Mini-ribonuclease 3 from Bacillota, an enzyme that cuts double-stranded RNA, is the target here, and the binder is a nanobody. The chosen site is crowded with positive charge, broken up by small greasy patches and a lone acid. A binder has to answer the arginines without burying charge badly, and still fit snugly against the apolar spots. Structures and binding verdicts alike are computed from modelled interfaces; none of them is measured.

Target sequence: MFNNLNNFPSRPRLLSPSSLAYIGDSVFEVFIRTFLLEKGGKPNRLHQEAIKYVNATAQANLLEELRPELTKEEAVIVRRGRNTKTNSPSNVDQATYQYSTAFEALIGYLYLAGEEERLLELFAKIKELLHADRD

Starting nanobody sequence: EVKLVESGGGLVQPGGSLRLSCAASGSISGFDLMGWYRQTPGKQRDLVADILSTGNPDYGDSVKGRFTISRDNTKNTVYLQMNSLKPEDTAVYYCYGDHEDDDQYWGQGTQVTVSS

The predicted pose of the binder on its target:
Amino acid sequence: MFNNLNNFPSRPRLLSPSSLAYIGDSVFEVFIRTFLLEKGGKPNRLHQEAIKYVNATAQANLLEELRPELTKEEAVIVRRGRNTKTNSPSNVDQATYQYSTAFEALIGYLYLAGEEERLLELFAKIKELLHADRD
Amino acid sequence: EVKLVESGGGLVQPGGSLRLSCAASGSISGFDLMGWYRQTPGKQRDLVADILSTGNPDYGDSVKGRFTISRDNTKNTVYLQMNSLKPEDTAVYYCYGDHEDDDQYWGQGTQVTVSS
Repeated sequence: MFNNLNNFPSRPRLLSPSSLAYIGDSVFEVFIRTFLLEKGGKPNRLHQEAIKYVNATAQANLLEELRPELTKEEAVIVRRGRNTKTNSPSNVDQATYQYSTAFEALIGYLYLAGEEERLLELFAKIKELLHADRD
Repeated sequence: EVKLVESGGGLVQPGGSLRLSCAASGSISGFDLMGWYRQTPGKQRDLVADILSTGNPDYGDSVKGRFTISRDNTKNTVYLQMNSLKPEDTAVYYCYGDHEDDDQYWGQGTQVTVSS
């Protein structure tokens, strides 16, 4: 990926949850947009469709489905994210926002740590969960 | 209920050393991660060092090479050896633990002051 450009942080485990989520938000967005395009999504509706999957409630629900599969190190990242003190947007309760931050921090951590195979495992599980919701 | 109590803080000259201890009132075997944060007035707590239950340590860039974290499960204690101390290391140091039951535990803090 981009880590061979020498612009990745050297110690991603020590980054704040907000910093990890900053990256994870973008990584997850790319995944969702490619998922929607692969299913035949039209670009002029892509933003509206993507919002259904990247909103705080959707991310919080995905995190709860993934919790049994997390490693100890990943669980630590998630726990740090759930305990963020960042104020939530007015339309999202604080607990949901904290869980969505934890989800994005997990994704950002794995990306920045170069854990490509692990990240793909989680994305494959997320794809399964997203398909099951259509039933 | 596990409680974390720090000790070993104090006043030291630049270039000196201190060893912080964090004693737990019970077993630390359930902590997936234990470590140290520090805080200066008006700032958020910064992660200094942590150590996974597997023994794998990690350090902040400003302390790497100068500080060493270790954990002793038989004494239920985590240590932070601080060498080559600098005035910018002056802060309150907090012991921290992430427990597998989803709870986070904090000590009360110990003051470290580095000045001539």

Numbering runs sequentially along each chain, so it does not follow antibody schemes. On the target, R13, L14, K72, E73, A75, V76, R79, R80, R82 and N83 sit in helices, with S10 and R11 in a loop beside them. Each candidate changes the working design, and replaces it only if predicted to bind better. The starting design has no trustworthy modelled placement, so its own contacts cannot be read.

## L33S

The first mutation swaps a large greasy leucine in the nanobody's CDR1 for a small polar serine. What L33 touches is unknown, for want of a reliable starting pose.

The candidate is predicted to bind better and becomes the working design. S33 now rests against the target's V76 and hydrogen-bonds to its R80. A likely reason is that serine is small enough to sit close to the helix and polar enough to suit an arginine.

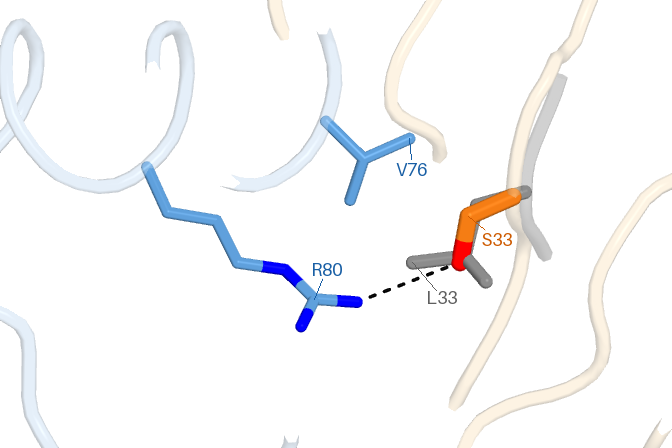
L33S in close-up, with the old side chain in gray, the new one in orange and target residues V76 and R80 in blue. These views use one predicted model apiece and draw its polar contacts as dashes; a bond that most other predictions lack is treated as absent in the text.

## Y96E

Y96, in CDR3, hydrogen-bonds to the target's R80. The mutation replaces this aromatic side chain with a shorter, negatively charged one.

The modelled interface improves, and Y96E is carried forward. The contacts do not readily explain it: E96 has no steady partner, and S33 loses its hydrogen bond to R80, while the backbone of D102 gains one to target R82. Perhaps a negative charge simply suits surroundings so rich in arginine.

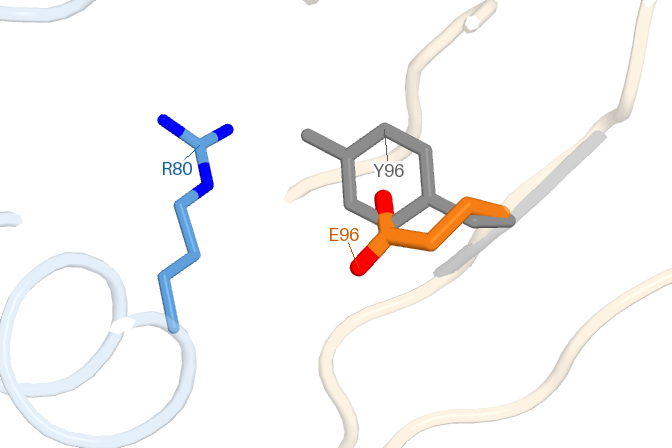
Y96E in close-up, with target residue R80.

## D98G

D98, also in CDR3, leans on the target's V76 and forms a salt bridge with R80. Glycine removes the side chain, and the charge with it.

Despite that loss, the candidate is predicted to improve binding, and glycine stays in the working design. The backbone of G98 hydrogen-bonds to target R79, as does S33, while D102 gives up a salt bridge with that same arginine. Glycine's small size and flexibility may let the loop settle closer.

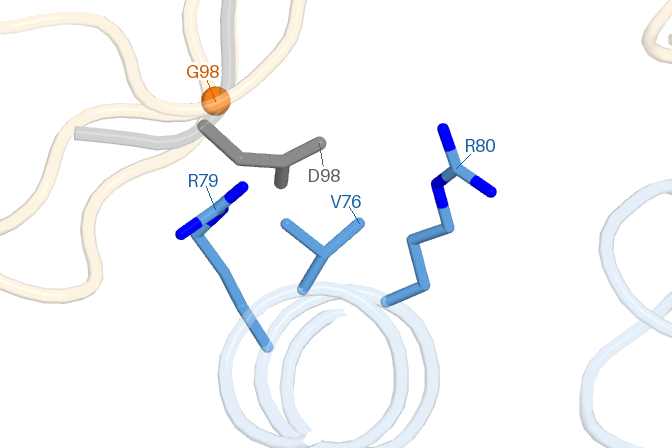
D98G in close-up, with target residues V76, R79 and R80.

## G98H

The same CDR3 position now goes from glycine to histidine, a bulky ring. G98 holds the target's R79 through its backbone.

Binding is predicted to be much worse, and the working design keeps G98. No reliable pose remains, so there are no new contacts to read. The ring is probably too large for the space that glycine leaves.

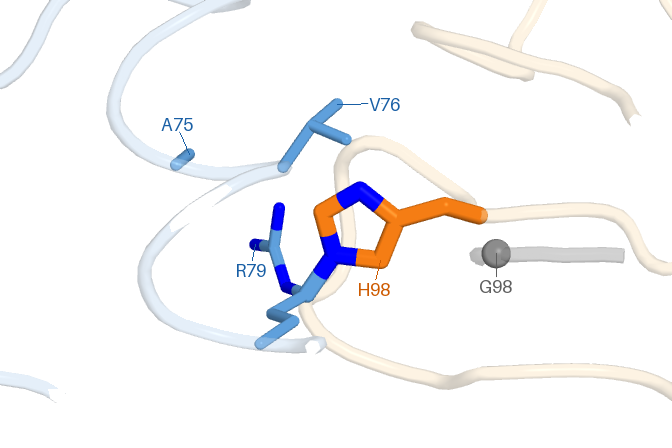
G98H in close-up, with target residues A75, V76 and R79.

## N56E

N56 lies in CDR2, where its backbone hydrogen-bonds to the target's R13. Glutamate adds a negative charge at this spot.

Predicted binding is about the same, so N56 stays. The backbone bond to R13 survives, but the new acid sits close to the target's own acid, E73. That repulsion may cancel whatever the charge gains from nearby arginines.

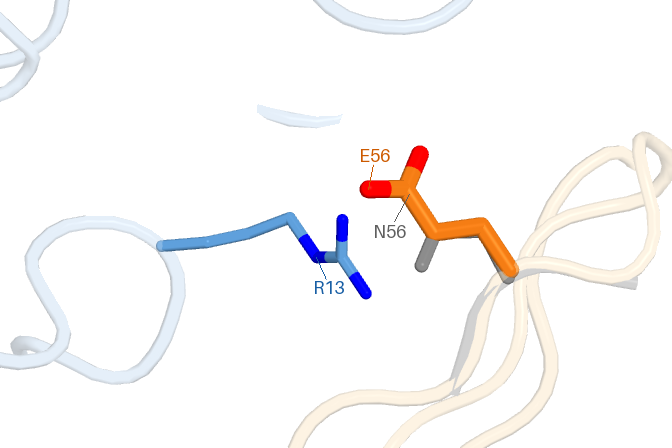
N56E in close-up, with target residue R13.

## D32M

In CDR1, D32 forms a salt bridge with the target's R79. Methionine exchanges that charge for a long, flexible, greasy side chain.

The candidate is predicted to bind about as well as the working design, which is left unchanged. M32 packs against target A75 and V76, and E96 takes up a salt bridge with R79. Greasy contact and a substitute acid plausibly make up for the missing aspartate.

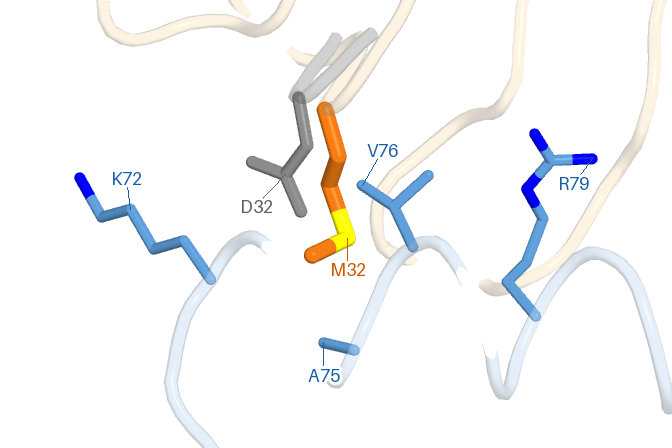
D32M in close-up, with target residues K72, A75, V76 and R79.

## E96Y

This mutation returns CDR3 position 96 to tyrosine, now with S33 and G98 in place. E96 has no steady contact with the target in the working design.

The modelled interface deteriorates, and E96 is kept. Y96 only grazes target R79 and R80, and S33 loses its hydrogen bond to R79, though D102 gains a salt bridge there. As before, the likeliest explanation is charge: tyrosine offers the arginines no negative partner.

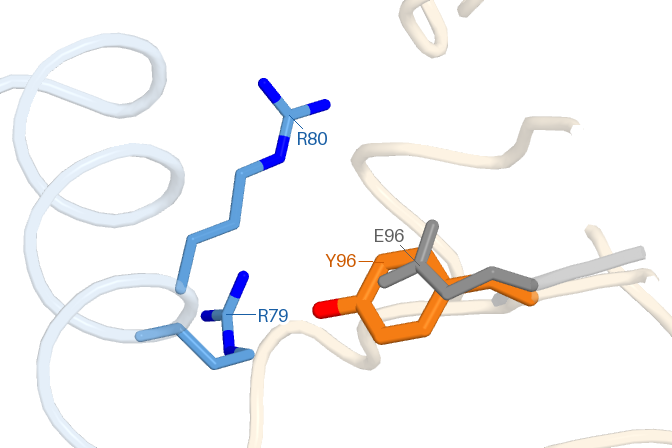
E96Y in close-up, with target residues R79 and R80.

## D32F

D32, the CDR1 residue paired with the target's R79, is now replaced by phenylalanine, which is greasy like methionine but rigid and aromatic.

Binding is predicted to suffer badly, and D32 remains. The model no longer places the nanobody with any confidence, so F32 has no contacts to report. Since flexible methionine is tolerated here, the stiff ring seems a likelier culprit than the lost charge alone.

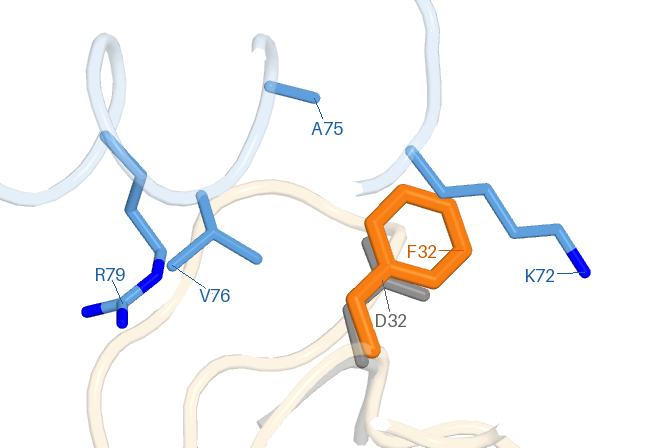
D32F in close-up, with target residues K72, A75, V76 and R79.

## N56S

CDR2 position 56 is tried again, this time with serine, a smaller polar residue. N56 reaches the target's R13 through its backbone.

There is no real change in predicted binding, and N56 is retained. S56 makes the same backbone hydrogen bond to R13. Because the backbone provides the contact, the side chain probably matters little.

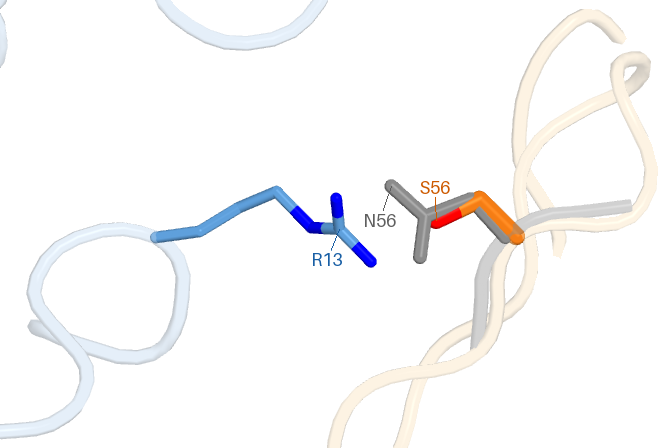
N56S in close-up, with target residue R13.

## L52Q

L52, in CDR2, packs on the target's R13 and E73. Glutamine is similar in length but polar.

The candidate is predicted to bind about equally well, so L52 stays. Q52 still packs on R13 but leaves E73. Elsewhere, E96 gains a salt bridge with target R79, while the backbone of H99 loses its hydrogen bond to that residue. The neighbors here are charged, which may be why a polar side chain is no handicap.

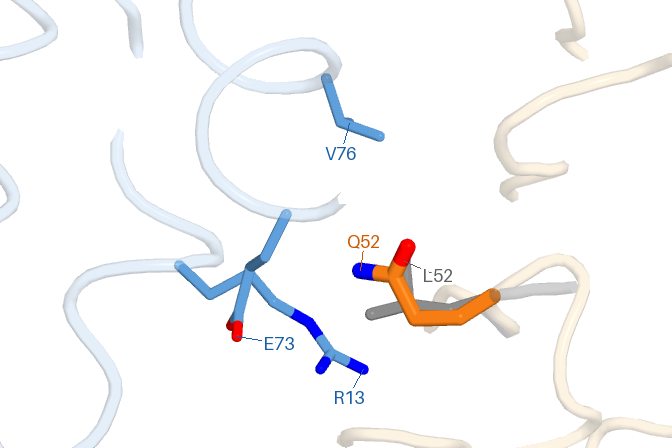
L52Q in close-up, with target residues R13, E73 and V76.

## D32W

Tryptophan, the largest aromatic, now takes the place of D32 and its salt bridge with the target's R79.

This candidate is predicted to bind far worse, and D32 is kept. W32 does find surface, packing on target K72 and A75, and E96 bridges to R79. Even so, D102 no longer packs on R82 and the H99 backbone bond to R79 disappears. The bulky ring system probably costs more in fit than it gains in contact.

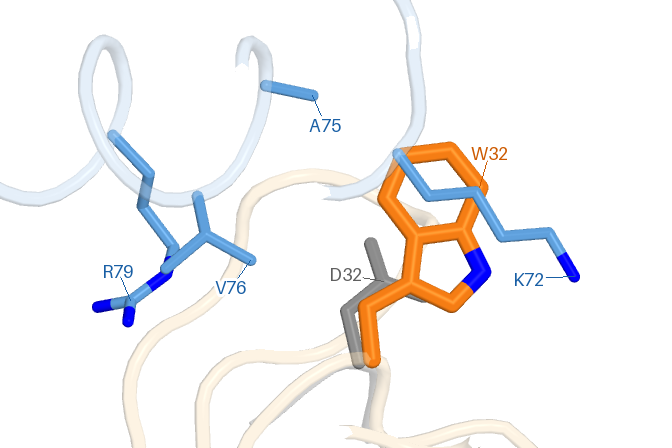
D32W in close-up, with target residues K72, A75, V76 and R79.

## D58H

D58, at the edge of CDR2, forms a salt bridge with the target's R11. Histidine is larger and lacks the negative charge.

The mutation is predicted to impair binding, so D58 stays for now. H58 turns to target R13, packing on it and hydrogen-bonding to it, but the backbone bond from N56 to R13 is lost. A bulkier side chain without the acid looks like a poor trade beside these arginines.

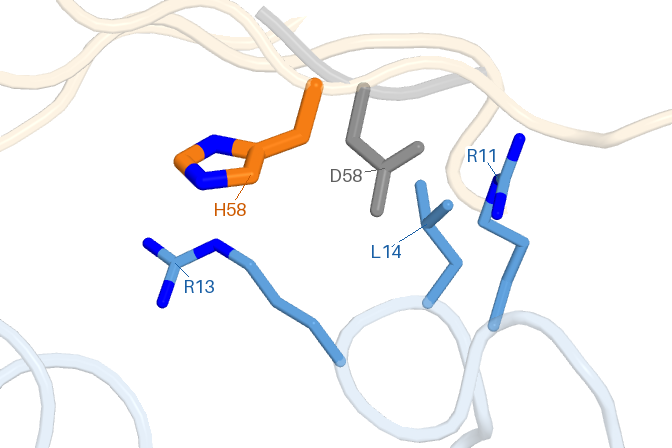
D58H in close-up, with target residues R11, R13 and L14.

## G98R

G98, whose backbone holds the target's R79, is exchanged for arginine, which is long and positively charged.

Predicted binding falls sharply, and G98 is kept. No dependable pose survives. Arginine brings both bulk and a charge that the basic target surface should repel; this candidate cannot separate the two.

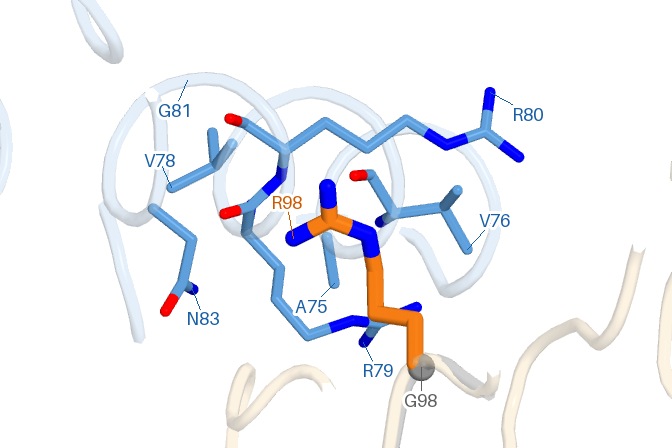
G98R in close-up, laid onto the earlier design's pose, with target residues including V76, R79, R80 and N83.

## S33L

Leucine goes back into CDR1 position 33, this time alongside E96 and G98. S33 packs on the target's V76 and hydrogen-bonds to R79.

The modelled interface deteriorates severely, and serine is retained. The pose is lost, so L33 again shows no readable contacts. Leucine's bulk probably fits poorly where serine sits close to the helix.

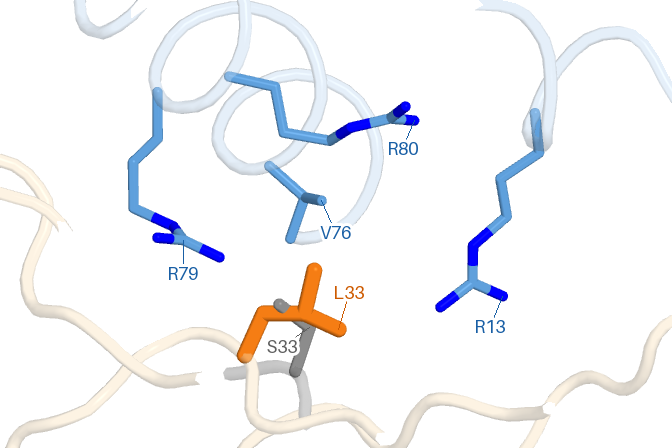
S33L in close-up, with target residues R13, V76, R79 and R80.

## D58A

Position 58 changes once more, from the aspartate that bridges to the target's R11 to a small, greasy alanine.

Binding is predicted to improve, and A58 enters the working design. It packs on target L14, as D50 now does, and E96 forms a salt bridge with R79. The price is contact with R11, which Y59 and K64 also leave. Alanine's small apolar side chain probably suits L14 better than a charged one.

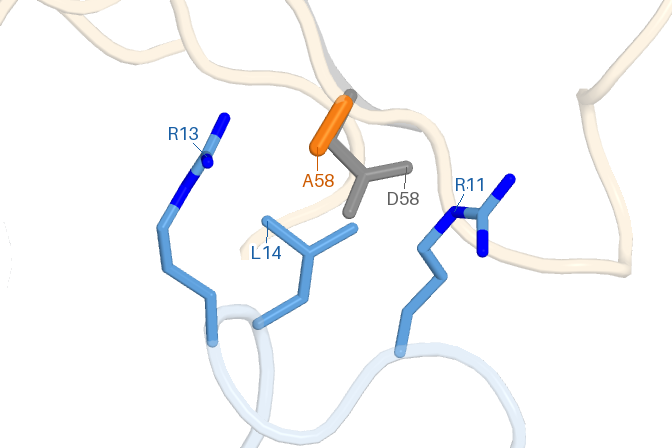
D58A in close-up, with target residues R11, R13 and L14.

## S33A

Alanine at position 33 keeps serine's small size but removes the hydroxyl that hydrogen-bonds to the target's R79.

Predicted binding barely moves, and S33 remains. A33 still packs on target V76 without the hydrogen bond. Small size therefore seems to matter more here than polarity.

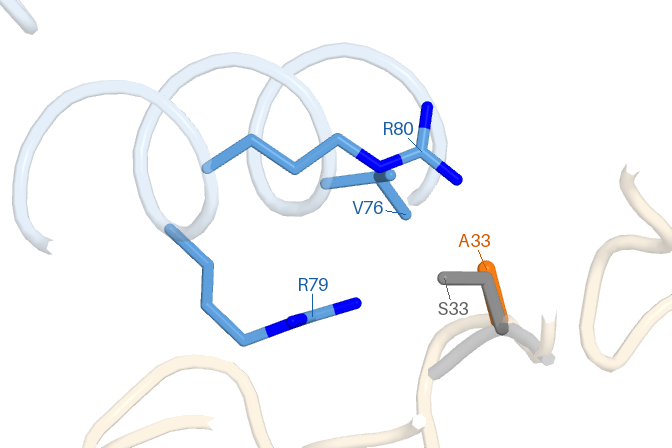
S33A in close-up, with target residues V76, R79 and R80.

## Q104E

Late in CDR3, Q104 packs on the target's N83 and hydrogen-bonds to it through its backbone. Glutamate keeps the length and adds a negative charge.

The outcome is predicted to be about the same, and Q104 is kept. E104 packs on target R79 and N83 and forms a salt bridge with R79, but the backbone bond to N83 goes. R79 already has D32 and E96 as acidic partners, so another may add little.

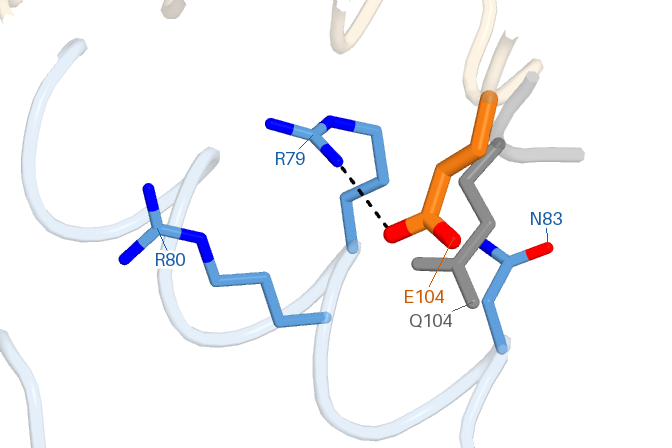
Q104E in close-up, with target residues R79, R80 and N83.

## The resulting design

The best design carries L33S/Y96E/D98G/D58A. It is predicted to bind far better than the start, with a confidently modelled interface.

Final nanobody sequence: EVKLVESGGGLVQPGGSLRLSCAASGSISGFDSMGWYRQTPGKQRDLVADILSTGNPAYGDSVKGRFTISRDNTKNTVYLQMNSLKPEDTAVYYCEGGHEDDDQYWGQGTQVTVSS

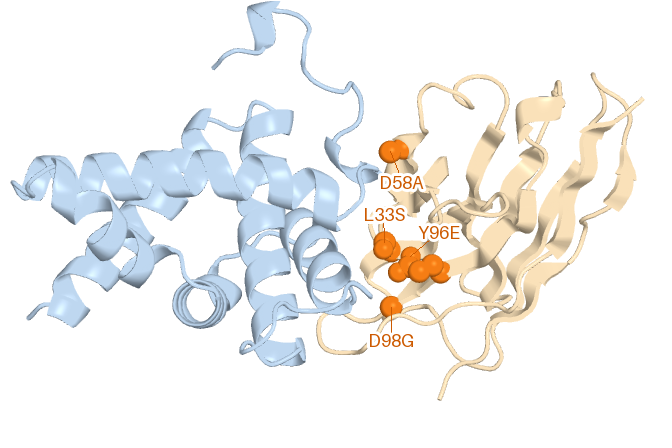
The whole final complex, with the target in pale blue, the nanobody in pale orange and the side chains that differ from the start as orange spheres.

## What this site wants

The predictions favor acids facing the target's arginines, but only where they fit. In the final model D32 and E96 pair with R79, while D50 bridges to R13 and R80; D50 is never varied, so its importance is an inference. At position 96, glutamate is favored over tyrosine both times they are compared. At 32, aspartate and methionine look equivalent, while phenylalanine and tryptophan are best avoided.

Close to the helix, small side chains are favored. Position 33 accepts serine or alanine but not leucine. Position 98 favors glycine over aspartate, and histidine or arginine there is predicted to be very damaging. Position 58 wants small, greasy alanine near L14, ahead of aspartate, with histidine worse still.

Other positions are forgiving. Position 56 accepts asparagine, serine or glutamate, as its backbone makes the contact with R13. Leucine and glutamine serve equally at 52, as do glutamine and glutamate at 104. The broad lesson is that a salt bridge is not worth keeping at any price: losing one at 98 or 58 goes with better predicted binding when the smaller residue suits its surroundings.